# A nanobody against a Sulfolobaceae clan AA aspartic protease

The surface this binder covers is made mostly of β-strands, bordered by loops and a little helix, with a mix of hydrophobic and polar side chains. It belongs to a clan AA aspartic protease from Sulfolobaceae, and the binder is a 124-residue nanobody.

Target sequence, possibly one domain of the protein: MRIRAKINDLEDWFTIDTGFSGEIMVNYEIFDKIPFPTFNAGFVCITENECYAAFGKISTLRILGNEINTVVLWIPQLDENLIGEGALIKLGLVINYKDLNVLDP

Starting nanobody: EVQLVESGGGLVQPGGSLRLSCAASRFTMSVIFLYWVRQAPGKGLEWVSEIFPITGETKYPDSVKGRFTISRDNAKNTLYLQMNSLRPEDTAVYYCAALVVGFDEEEVNYGYYRGQGTLVTVSS

Predicted structure:
Amino acid sequence: MRIRAKINDLEDWFTIDTGFSGEIMVNYEIFDKIPFPTFNAGFVCITENECYAAFGKISTLRILGNEINTVVLWIPQLDENLIGEGALIKLGLVINYKDLNVLDP
Amino acid sequence: EVQLVESGGGLVQPGGSLRLSCAASRFTMSVIFLYWVRQAPGKGLEWVSEIFPITGETKYPDSVKGRFTISRDNAKNTLYLQMNSLRPEDTAVYYCAALVVGFDEEEVNYGYYRGQGTLVTVSS
């Protein structure tokens, strides 16, 4: 399942991955263009057995007209756009399994 | 629980100066960085200064370097932003913000907190 999300001023497709323990992950193309200082996030585990070096920035995240400021991660070994369940919860969004989309209740 | 309250915004002419203040309280987590950030309507978040409180090291983007100065008064737990040589493109809501780290049930958790903001308008 994929959704459009806007990170700062860049919009792209993100895969919704409820197994992802973090909130938001972006590829380098998006991460590099966020005008915010990079911090070292250490190792971030996607699953109990899969941990990767990660970098972080703070950015706006917009989905379905809802906006938050949040920590955004870039994991060089994955280099993917992923949205975890934590980000959906913070935005007050829900997954509609009937229509396979995300709703603003 | 982190509480940040900004003040000092207002209307100023191009070339003018303004000093913003941020009262910080209720930190129960370790602060990694303190920031001033700004957001113009319909735009993304833009950082304008960063201070590493342990060392006092500061950083600025090229857009404000040489014009803006971040500082702290540790005794008053207050963060400041001195803005000089202001330009119309500096018009925005300004926020102080903190990146914090804490432990909760053996996990390292990052948190980002900001205040409600103070409006700075640079206009003739």

Nothing here is measured: every structure and outcome comes from a computer prediction. Numbering is sequential along each chain, with no antibody scheme applied. Each mutant is made from, and compared with, the parent sequence, meaning the best design so far.

## CDR3 and the target's strands

Should we worry that V108R and G111S might wreck binding? No, they are predicted to enhance it greatly. The starting nanobody has no reliable placement on the target, whereas this mutant settles into one. In CDR3, Arg108 grazes the target's Ala41, Gly42 and Phe43, and Ser111 grazes the target's Val71. Such light contacts hardly explain the gain, although replacing a glycine may stiffen the loop. Both swaps enter the parent sequence.

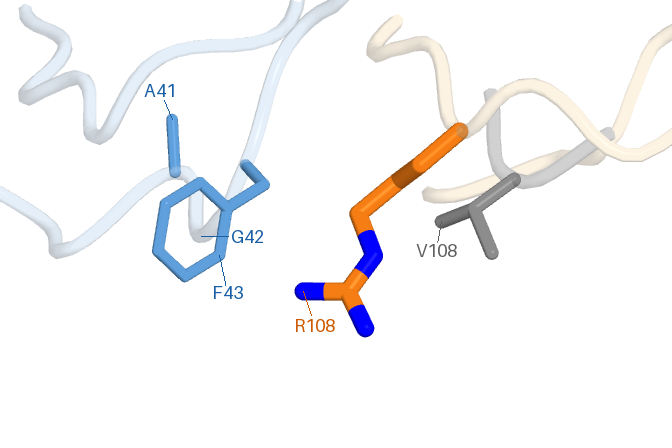
V108R beside the target's Ala41, Gly42 and Phe43, with the old side chain gray, the new one orange and target residues blue. Only one of the repeated predictions is pictured each time, with dashes for its possible hydrogen bonds; the text counts only contacts that most of the models share.

Would M29Y, E107G and Y112A disrupt binding? Yes, predicted binding is badly disrupted, and the swaps are dropped. In the parent sequence, Glu107 rests against the target's Cys45 and Tyr112 against its Ile58 and Asn69, while Met29 in CDR1 makes no lasting contact. The mutant cannot be placed reliably, and none of its swaps can be singled out as the cause.

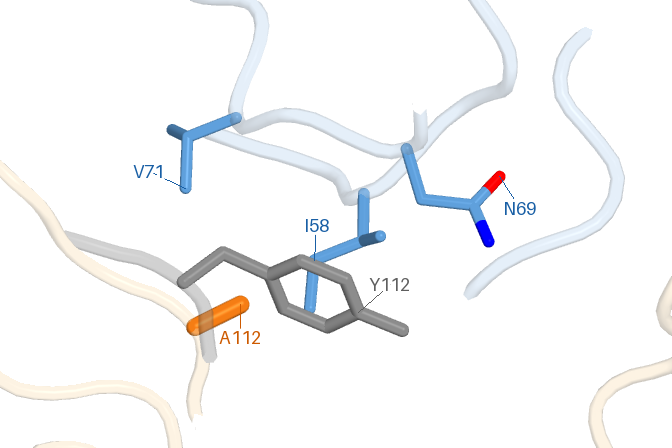
Y112A with the target's Ile58, Asn69 and Val71.

## Around the target's Phe36 and Phe39

Is a mutant with Y35L, L99K and R108S expected to keep, gain or lose binding? It is likely to lose a great deal. The binder's Tyr35 and Leu99 originally lie against the target's Phe36 and Phe39 respectively, with its Arg108 skimming the strand nearby. The mutant has no convincing fit, perhaps partly because lysine brings a charge to a hydrophobic patch.

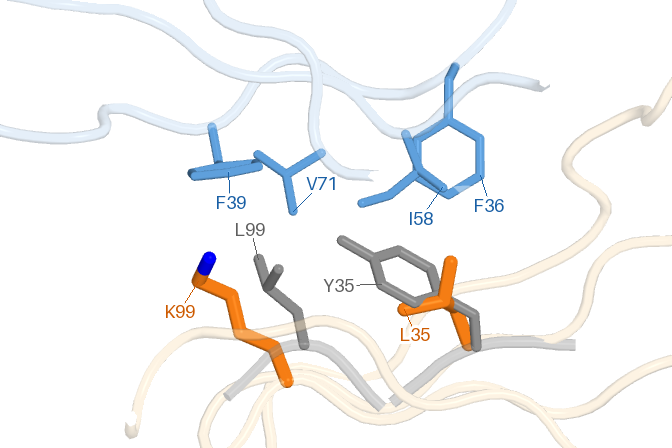
L99K and Y35L, laid onto the parent's pose, with the target's Phe36, Phe39, Ile58 and Val71.

Are L99D, Y110W and S111T cause for concern? Yes, binding is predicted to worsen sharply, and no dependable complex emerges. The parent's Tyr110 nestles among the target's Phe39, Ala41 and Val71 and hydrogen-bonds to the Ala41 backbone. Tryptophan is bulkier and lacks the hydroxyl, aspartate puts a charge beside that same phenylalanine, and threonine adds a branch near the valine. Any of these could contribute.

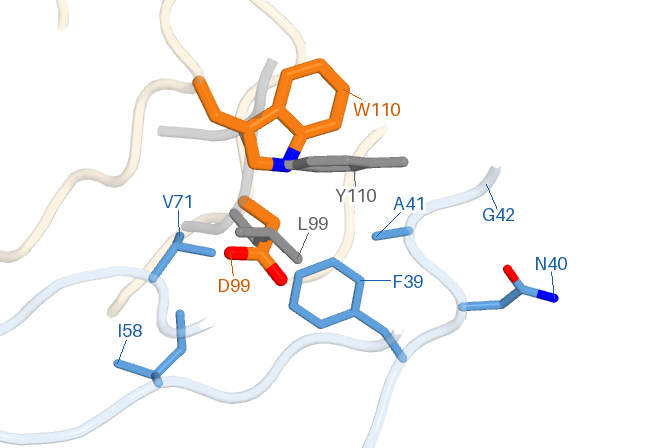
Y110W and L99D, laid onto the parent's pose, with the target's Phe39, Ala41, Ile58 and Val71.

Would E50T and L99I weaken binding? Yes, modelled binding is plainly weaker. The binder's Ile99 keeps leucine's contact with the target's Phe39 and also reaches its Ile58. In CDR2, however, Thr50 only brushes the target's Pro37, which the longer glutamate lies against. The nanobody shifts, and its Arg114 loses a hydrogen bond to the target's Asn69. The added hydrophobic contact apparently does not repay these losses.

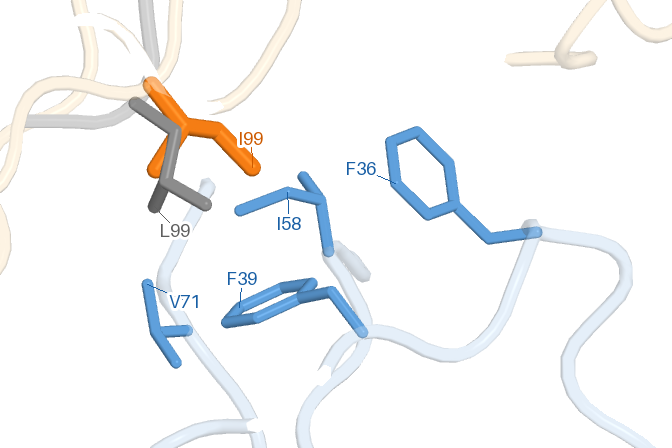
L99I among the target's Phe36, Phe39, Ile58 and Val71.

Should we expect L99W with E107Y to keep, gain or lose binding? A large loss is expected, with no clear docking position. Large rings replace the binder's Leu99, against the target's Phe39, and the binder's Glu107, against the target's Cys45. Tryptophan preserves leucine's hydrophobic character, so crowding is a plausible explanation.

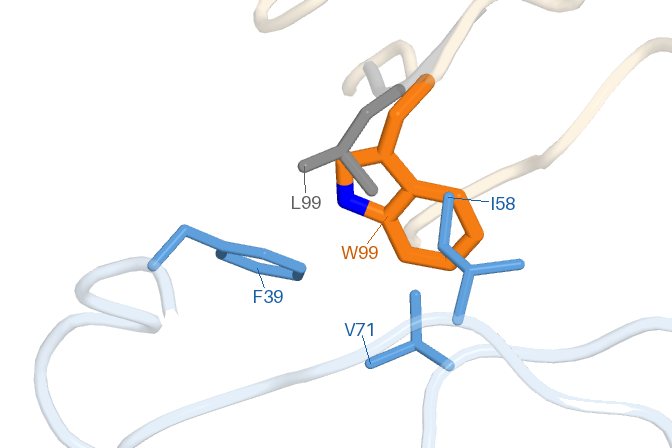
L99W near the target's Phe39, Ile58 and Val71.

## The middle of CDR3 and its neighbours

Should we fear for binding with G102Y, E106G and E107R? No, the prediction is that they enhance it. The binder's Arg107 keeps glutamate's contact with the target's Cys45, extends to Thr47 and hydrogen-bonds to the backbone of Ile46 between them. Binder positions 102 and 106 make no steady contact before or after. Arginine offers the most visible explanation, but removing negative charge or reshaping the loop may also help. All three swaps are carried forward.

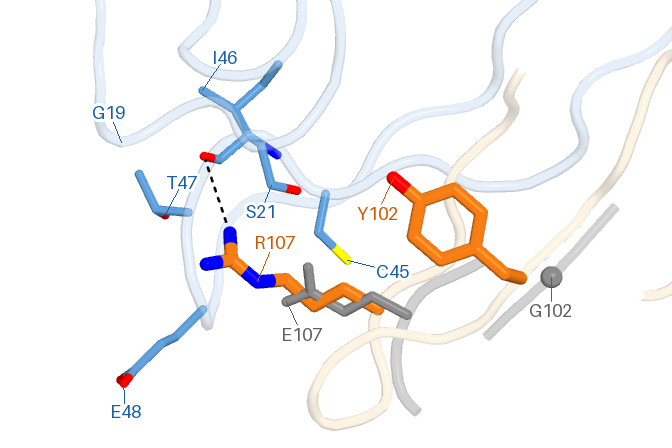
E107R and G102Y with the target's Ser21, Cys45, Ile46 and Thr47.

Would F33Q, R108F and Y112R disrupt binding? Yes, computed binding falls steeply, and the nanobody's position becomes uncertain. The swaps remove the binder's rings from the target's Phe39 and from its Ile58 and Asn69, leaving polar side chains that may cover those surfaces poorly. They also replace the flexible arginine skimming the target's Ala41 to Val44 with a rigid ring.

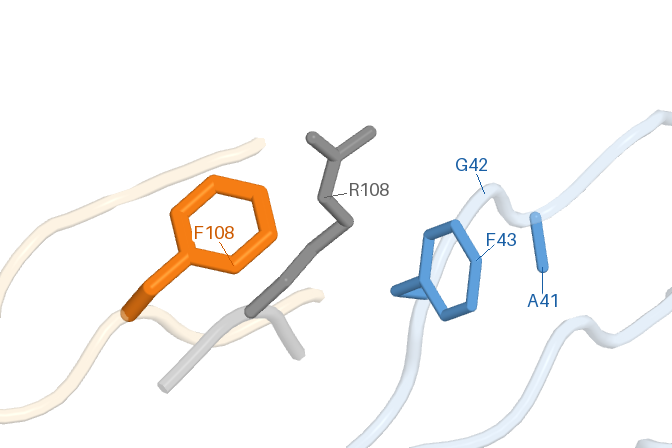
R108F, laid onto the parent's pose, beside the target's Ala41, Gly42 and Phe43.

What is the forecast for R107G with N109R: binding kept, gained or lost? It is likely to be kept at about the same level. Glycine gives up the contacts of the binder's Arg107 with the target's Cys45, Ile46 and Thr47. Meanwhile the binder's Arg109 hydrogen-bonds to the target's Ser21, where asparagine only brushes that residue and Gly22. The changes may offset each other, and the parent sequence stays as it is.

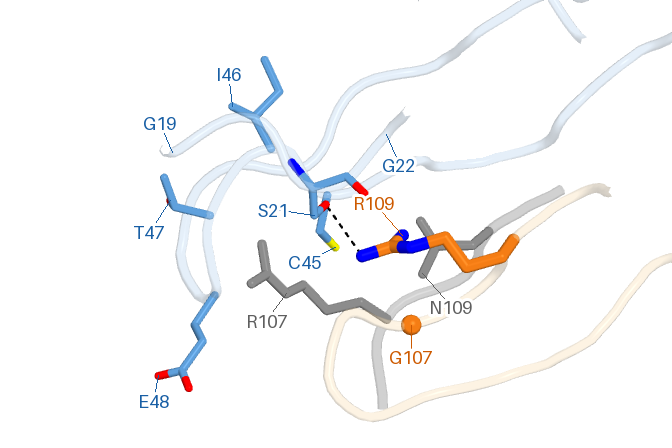
R107G and N109R with the target's Ser21, Gly22, Cys45, Ile46 and Thr47.

Is there reason to worry about E50D and Y112Q? Yes, binding is predicted to be far worse, with no trustworthy arrangement of the pair. Aspartate keeps the charge of the binder's Glu50 but may be too short to rest on the target's Pro37. Glutamine takes away the ring lying on the target's Ile58 and Asn69. Their separate effects are unknown.

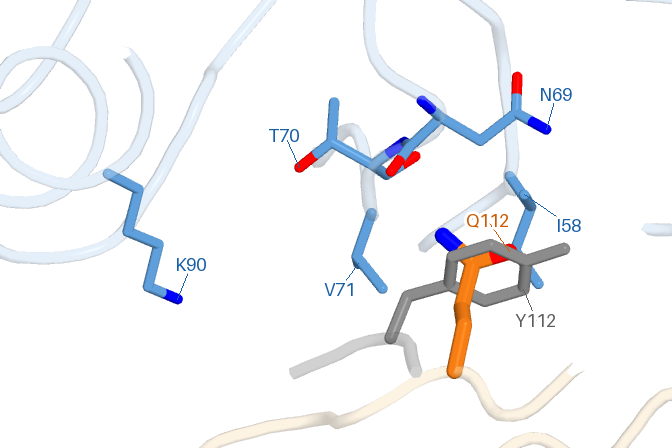
Y112Q with the target's Ile58, Asn69, Val71 and Lys90.

Would L99V, R107E and R108M harm binding? Yes, the predicted harm is severe. The binder's Val99 still meets the target's Phe39 and adds Ile58. Its Glu107 trades the target's Cys45 to Thr47 stretch for a hydrogen bond to Ser21, and its Met108 loses touch with the strand. Elsewhere, the binder's Ser111 gains a hydrogen bond to the target's Lys90, and the binder's Tyr112 meets the target's Thr70. Releasing the strand seems to outweigh these gains.

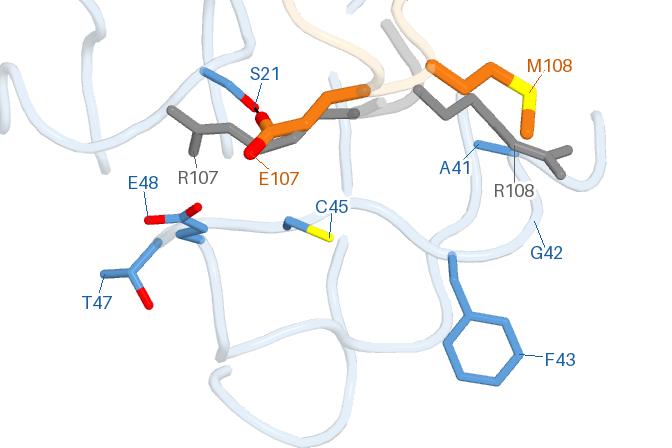
R107E and R108M with the target's Ser21, Ala41, Phe43, Cys45 and Thr47.

## The binder's aromatic face and its surroundings

Is the F33H, Y35F and Y110M mutant expected to keep, gain or lose binding? It is likely to lose heavily, and it finds no settled placement. Histidine makes the ring on the target's Phe39 more polar, and phenylalanine strips the hydroxyl from the ring on the target's Phe36. Methionine replaces the tyrosine that hydrogen-bonds to the target's Ala41. Even fairly conservative swaps can be costly together.

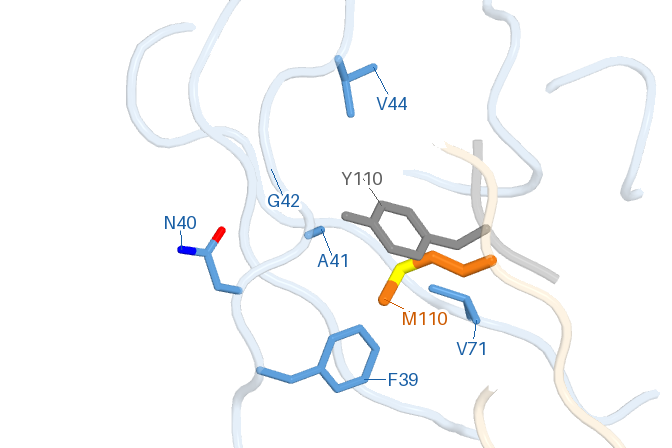
Y110M with the target's Phe39, Ala41 and Val71.

Should Y110M with S111I worry us? Yes, binding is predicted to worsen greatly. The binder's Met110 still touches the target's Phe39 and Ala41, but loses Val71 and the backbone hydrogen bond. Its Ile111 loses serine's light contact with the target's Glu23 and Val71, and the binder's Arg107 leaves the target's Cys45. New contacts from framework Leu45 and Arg114 to the target's Asn8 and Asn69 do not compensate. Hydrophobic bulk alone appears insufficient here.

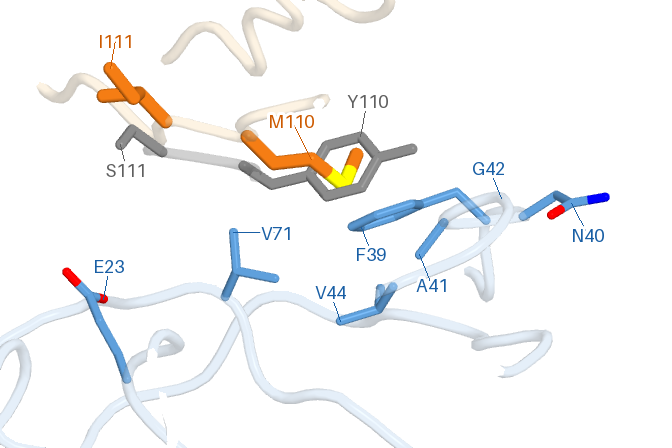
Y110M and S111I with the target's Glu23, Phe39, Ala41 and Val71.

Would Y35I and S111N disrupt binding? Yes, modelled binding suffers badly, leaving no well-defined complex. Isoleucine removes the binder's ring from the target's Phe36, and asparagine needs more room than the serine beside the target's Glu23 and Val71. Lost aromatic contact, crowding or both could be responsible.

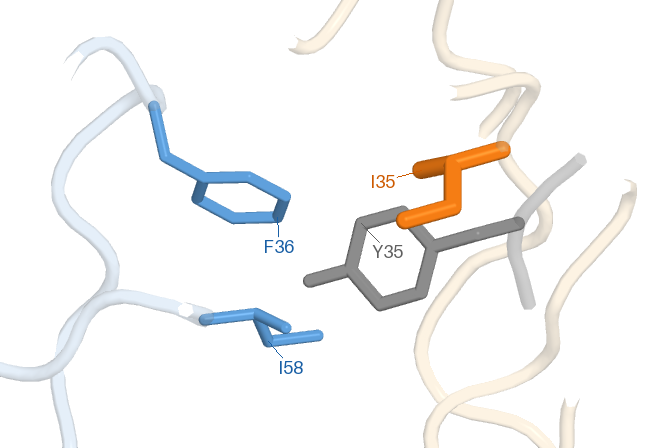
Y35I beside the target's Phe36 and Ile58.

With E50Y and N109I, is binding expected to hold, rise or fall? It is likely to fall a long way. The parent's Glu50 rests on the target's Pro37, and the parent's Asn109 grazes the target's Ser21 and Gly22. Tyrosine often stacks well on proline, yet this mutant has no credible fit. The ring may be too large, or isoleucine may suit the polar loop poorly.

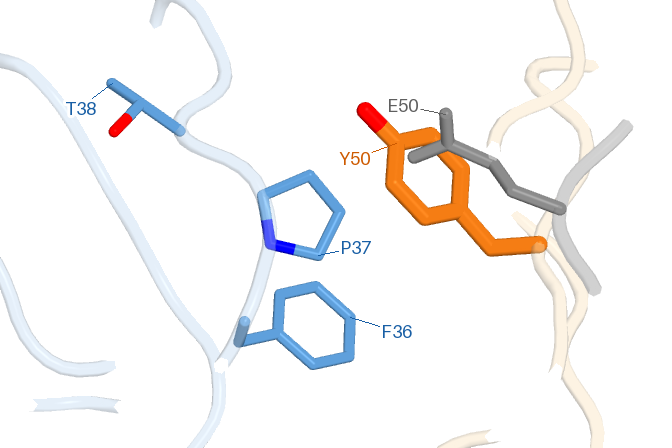
E50Y beside the target's Phe36, Pro37 and Thr38.

Should we worry that F33Y and Y112A might wreck binding? No, they are expected to enhance it, and both join the parent sequence. The binder's Tyr33 touches the target's Phe39 more lightly than phenylalanine does. Its Ala112 gives up the target's Asn69, keeps Ile58 and forms a hydrogen bond from its own backbone to the target's Lys90. The binder's Tyr35 and Leu99 now reach that isoleucine too, and its Arg108 hydrogen-bonds to the target's Phe43 backbone. A smaller residue may let the surfaces close up, although Y112A also appears in an earlier losing mutant, so context matters.

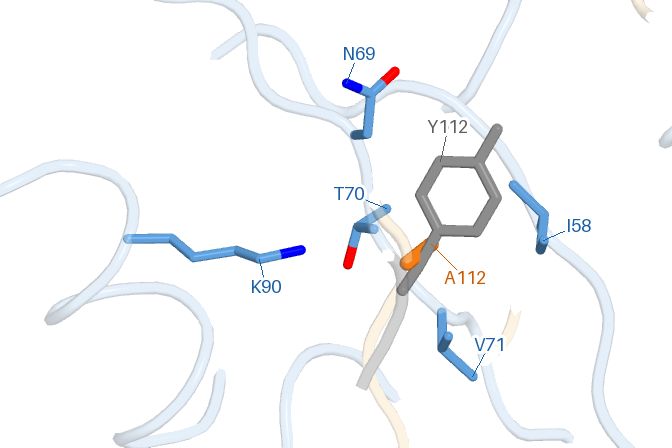
Y112A with the target's Ile58, Asn69, Val71 and Lys90.

## The polar rim and the adjoining strand

Would R107G and N109R disrupt binding in this parent sequence? Yes, predicted binding is now severely disrupted. The binder's Gly107 loses the target's Cys45. Its Arg109 keeps a hydrogen bond to the target's Ser21, but lacks asparagine's snug fit there and its bond to the Gly22 backbone. Hydrogen bonds also vanish from the binder's Arg108 to the target's Phe43, and from the binder's Ser111 to the target's Glu23 and Lys90. The same pair is roughly neutral earlier, which suggests that there is now a polar network to break.

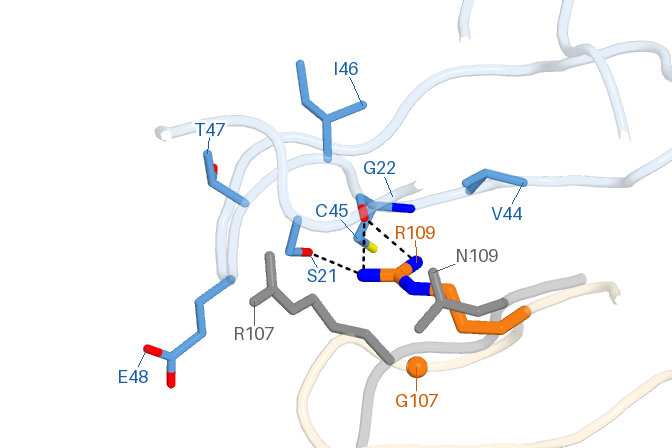
N109R and R107G with the target's Ser21, Gly22 and Cys45.

Is the Y102L and S111D mutant expected to keep, gain or lose binding? It is likely to lose a lot. Leucine gives up tyrosine's faint contact with the target's Ser21. The parent's Ser111 hydrogen-bonds to the target's Glu23 and Lys90, whereas aspartate forms a salt bridge with the lysine but sits close to the glutamate, which probably repels it. The binder's Arg108 and Asn109 also lose hydrogen bonds, although its Trp47 gains a backbone bond to the target's Pro35.

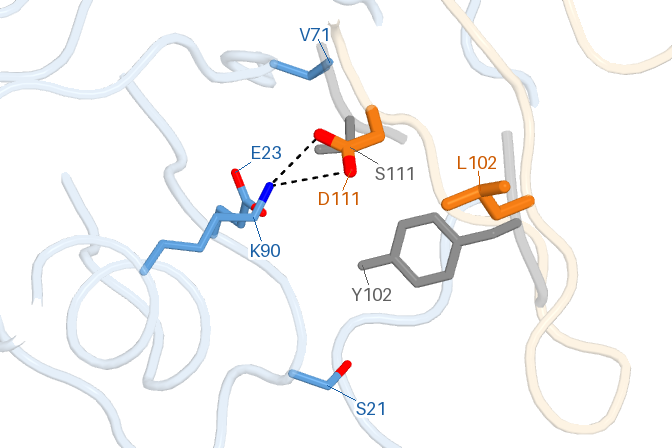
S111D and Y102L with the target's Ser21, Glu23, Val71 and Lys90.

Are E50I and Y110T a threat to binding? Yes, it is predicted to worsen drastically, and the nanobody cannot be positioned with confidence. The binder's Glu50 only grazes the target's Pro37 in this parent, while its Tyr110 spans the target's Phe39, Ala41 and Val71. Threonine is probably too short to reproduce that coverage and the backbone hydrogen bond, though the other swap may share the blame.

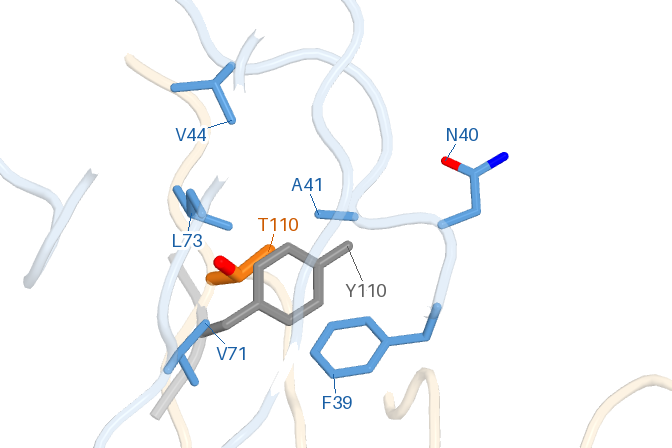
Y110T with the target's Phe39, Ala41 and Val71.

## The whole interface

The best design carries F33Y, G102Y, E106G, E107R, V108R, G111S and Y112A. It is predicted to bind far better than the start, with moderate confidence in the modelled interface.

Its sequence: EVQLVESGGGLVQPGGSLRLSCAASRFTMSVIYLYWVRQAPGKGLEWVSEIFPITGETKYPDSVKGRFTISRDNAKNTLYLQMNSLRPEDTAVYYCAALVVYFDEGRRNYSAYRGQGTLVTVSS

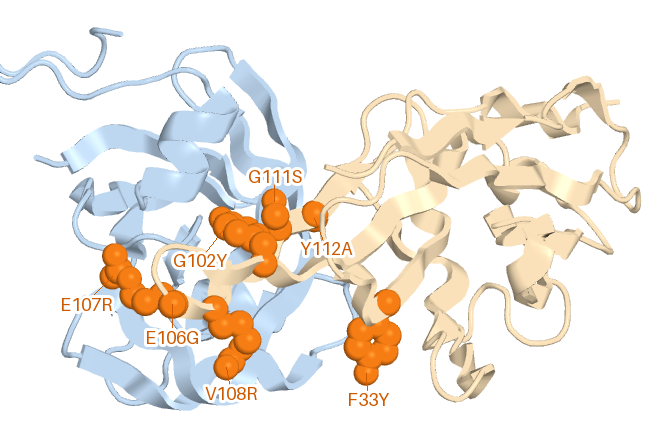
The final complex, with the target pale blue, the binder pale orange and side chains that differ from the start as orange spheres.

The predictions favor aromatic and aliphatic cover for the target's Phe36, Pro37, Phe39, Ile58 and Val71, supplied by the binder's Tyr35, Trp47, Leu99 and Tyr110. The last also hydrogen-bonds to the target's backbone. A small alanine suits binder position 112, at least alongside Tyr33.

Around this patch, they favor hydrogen-bonding side chains. The binder's long Arg108 reaches the backbone of the target's Ala41 and Phe43, with Arg107 of the same loop lying on the target's Cys45. The binder's Asn109 fits the target's Ser21 and Gly22, and a small, neutral serine at binder position 111 serves both the target's Glu23 and Lys90. Framework Arg114 and the Leu45 backbone add bonds to the target's Asn69 and Asn8.

The predictions argue against charge or a large ring at binder position 99, a larger or acidic residue at 111, and replacing the binder's Tyr35, Glu50, Arg108 or Tyr110. Every mutant combines swaps, so these preferences are inferences, best rechecked whenever the parent sequence changes.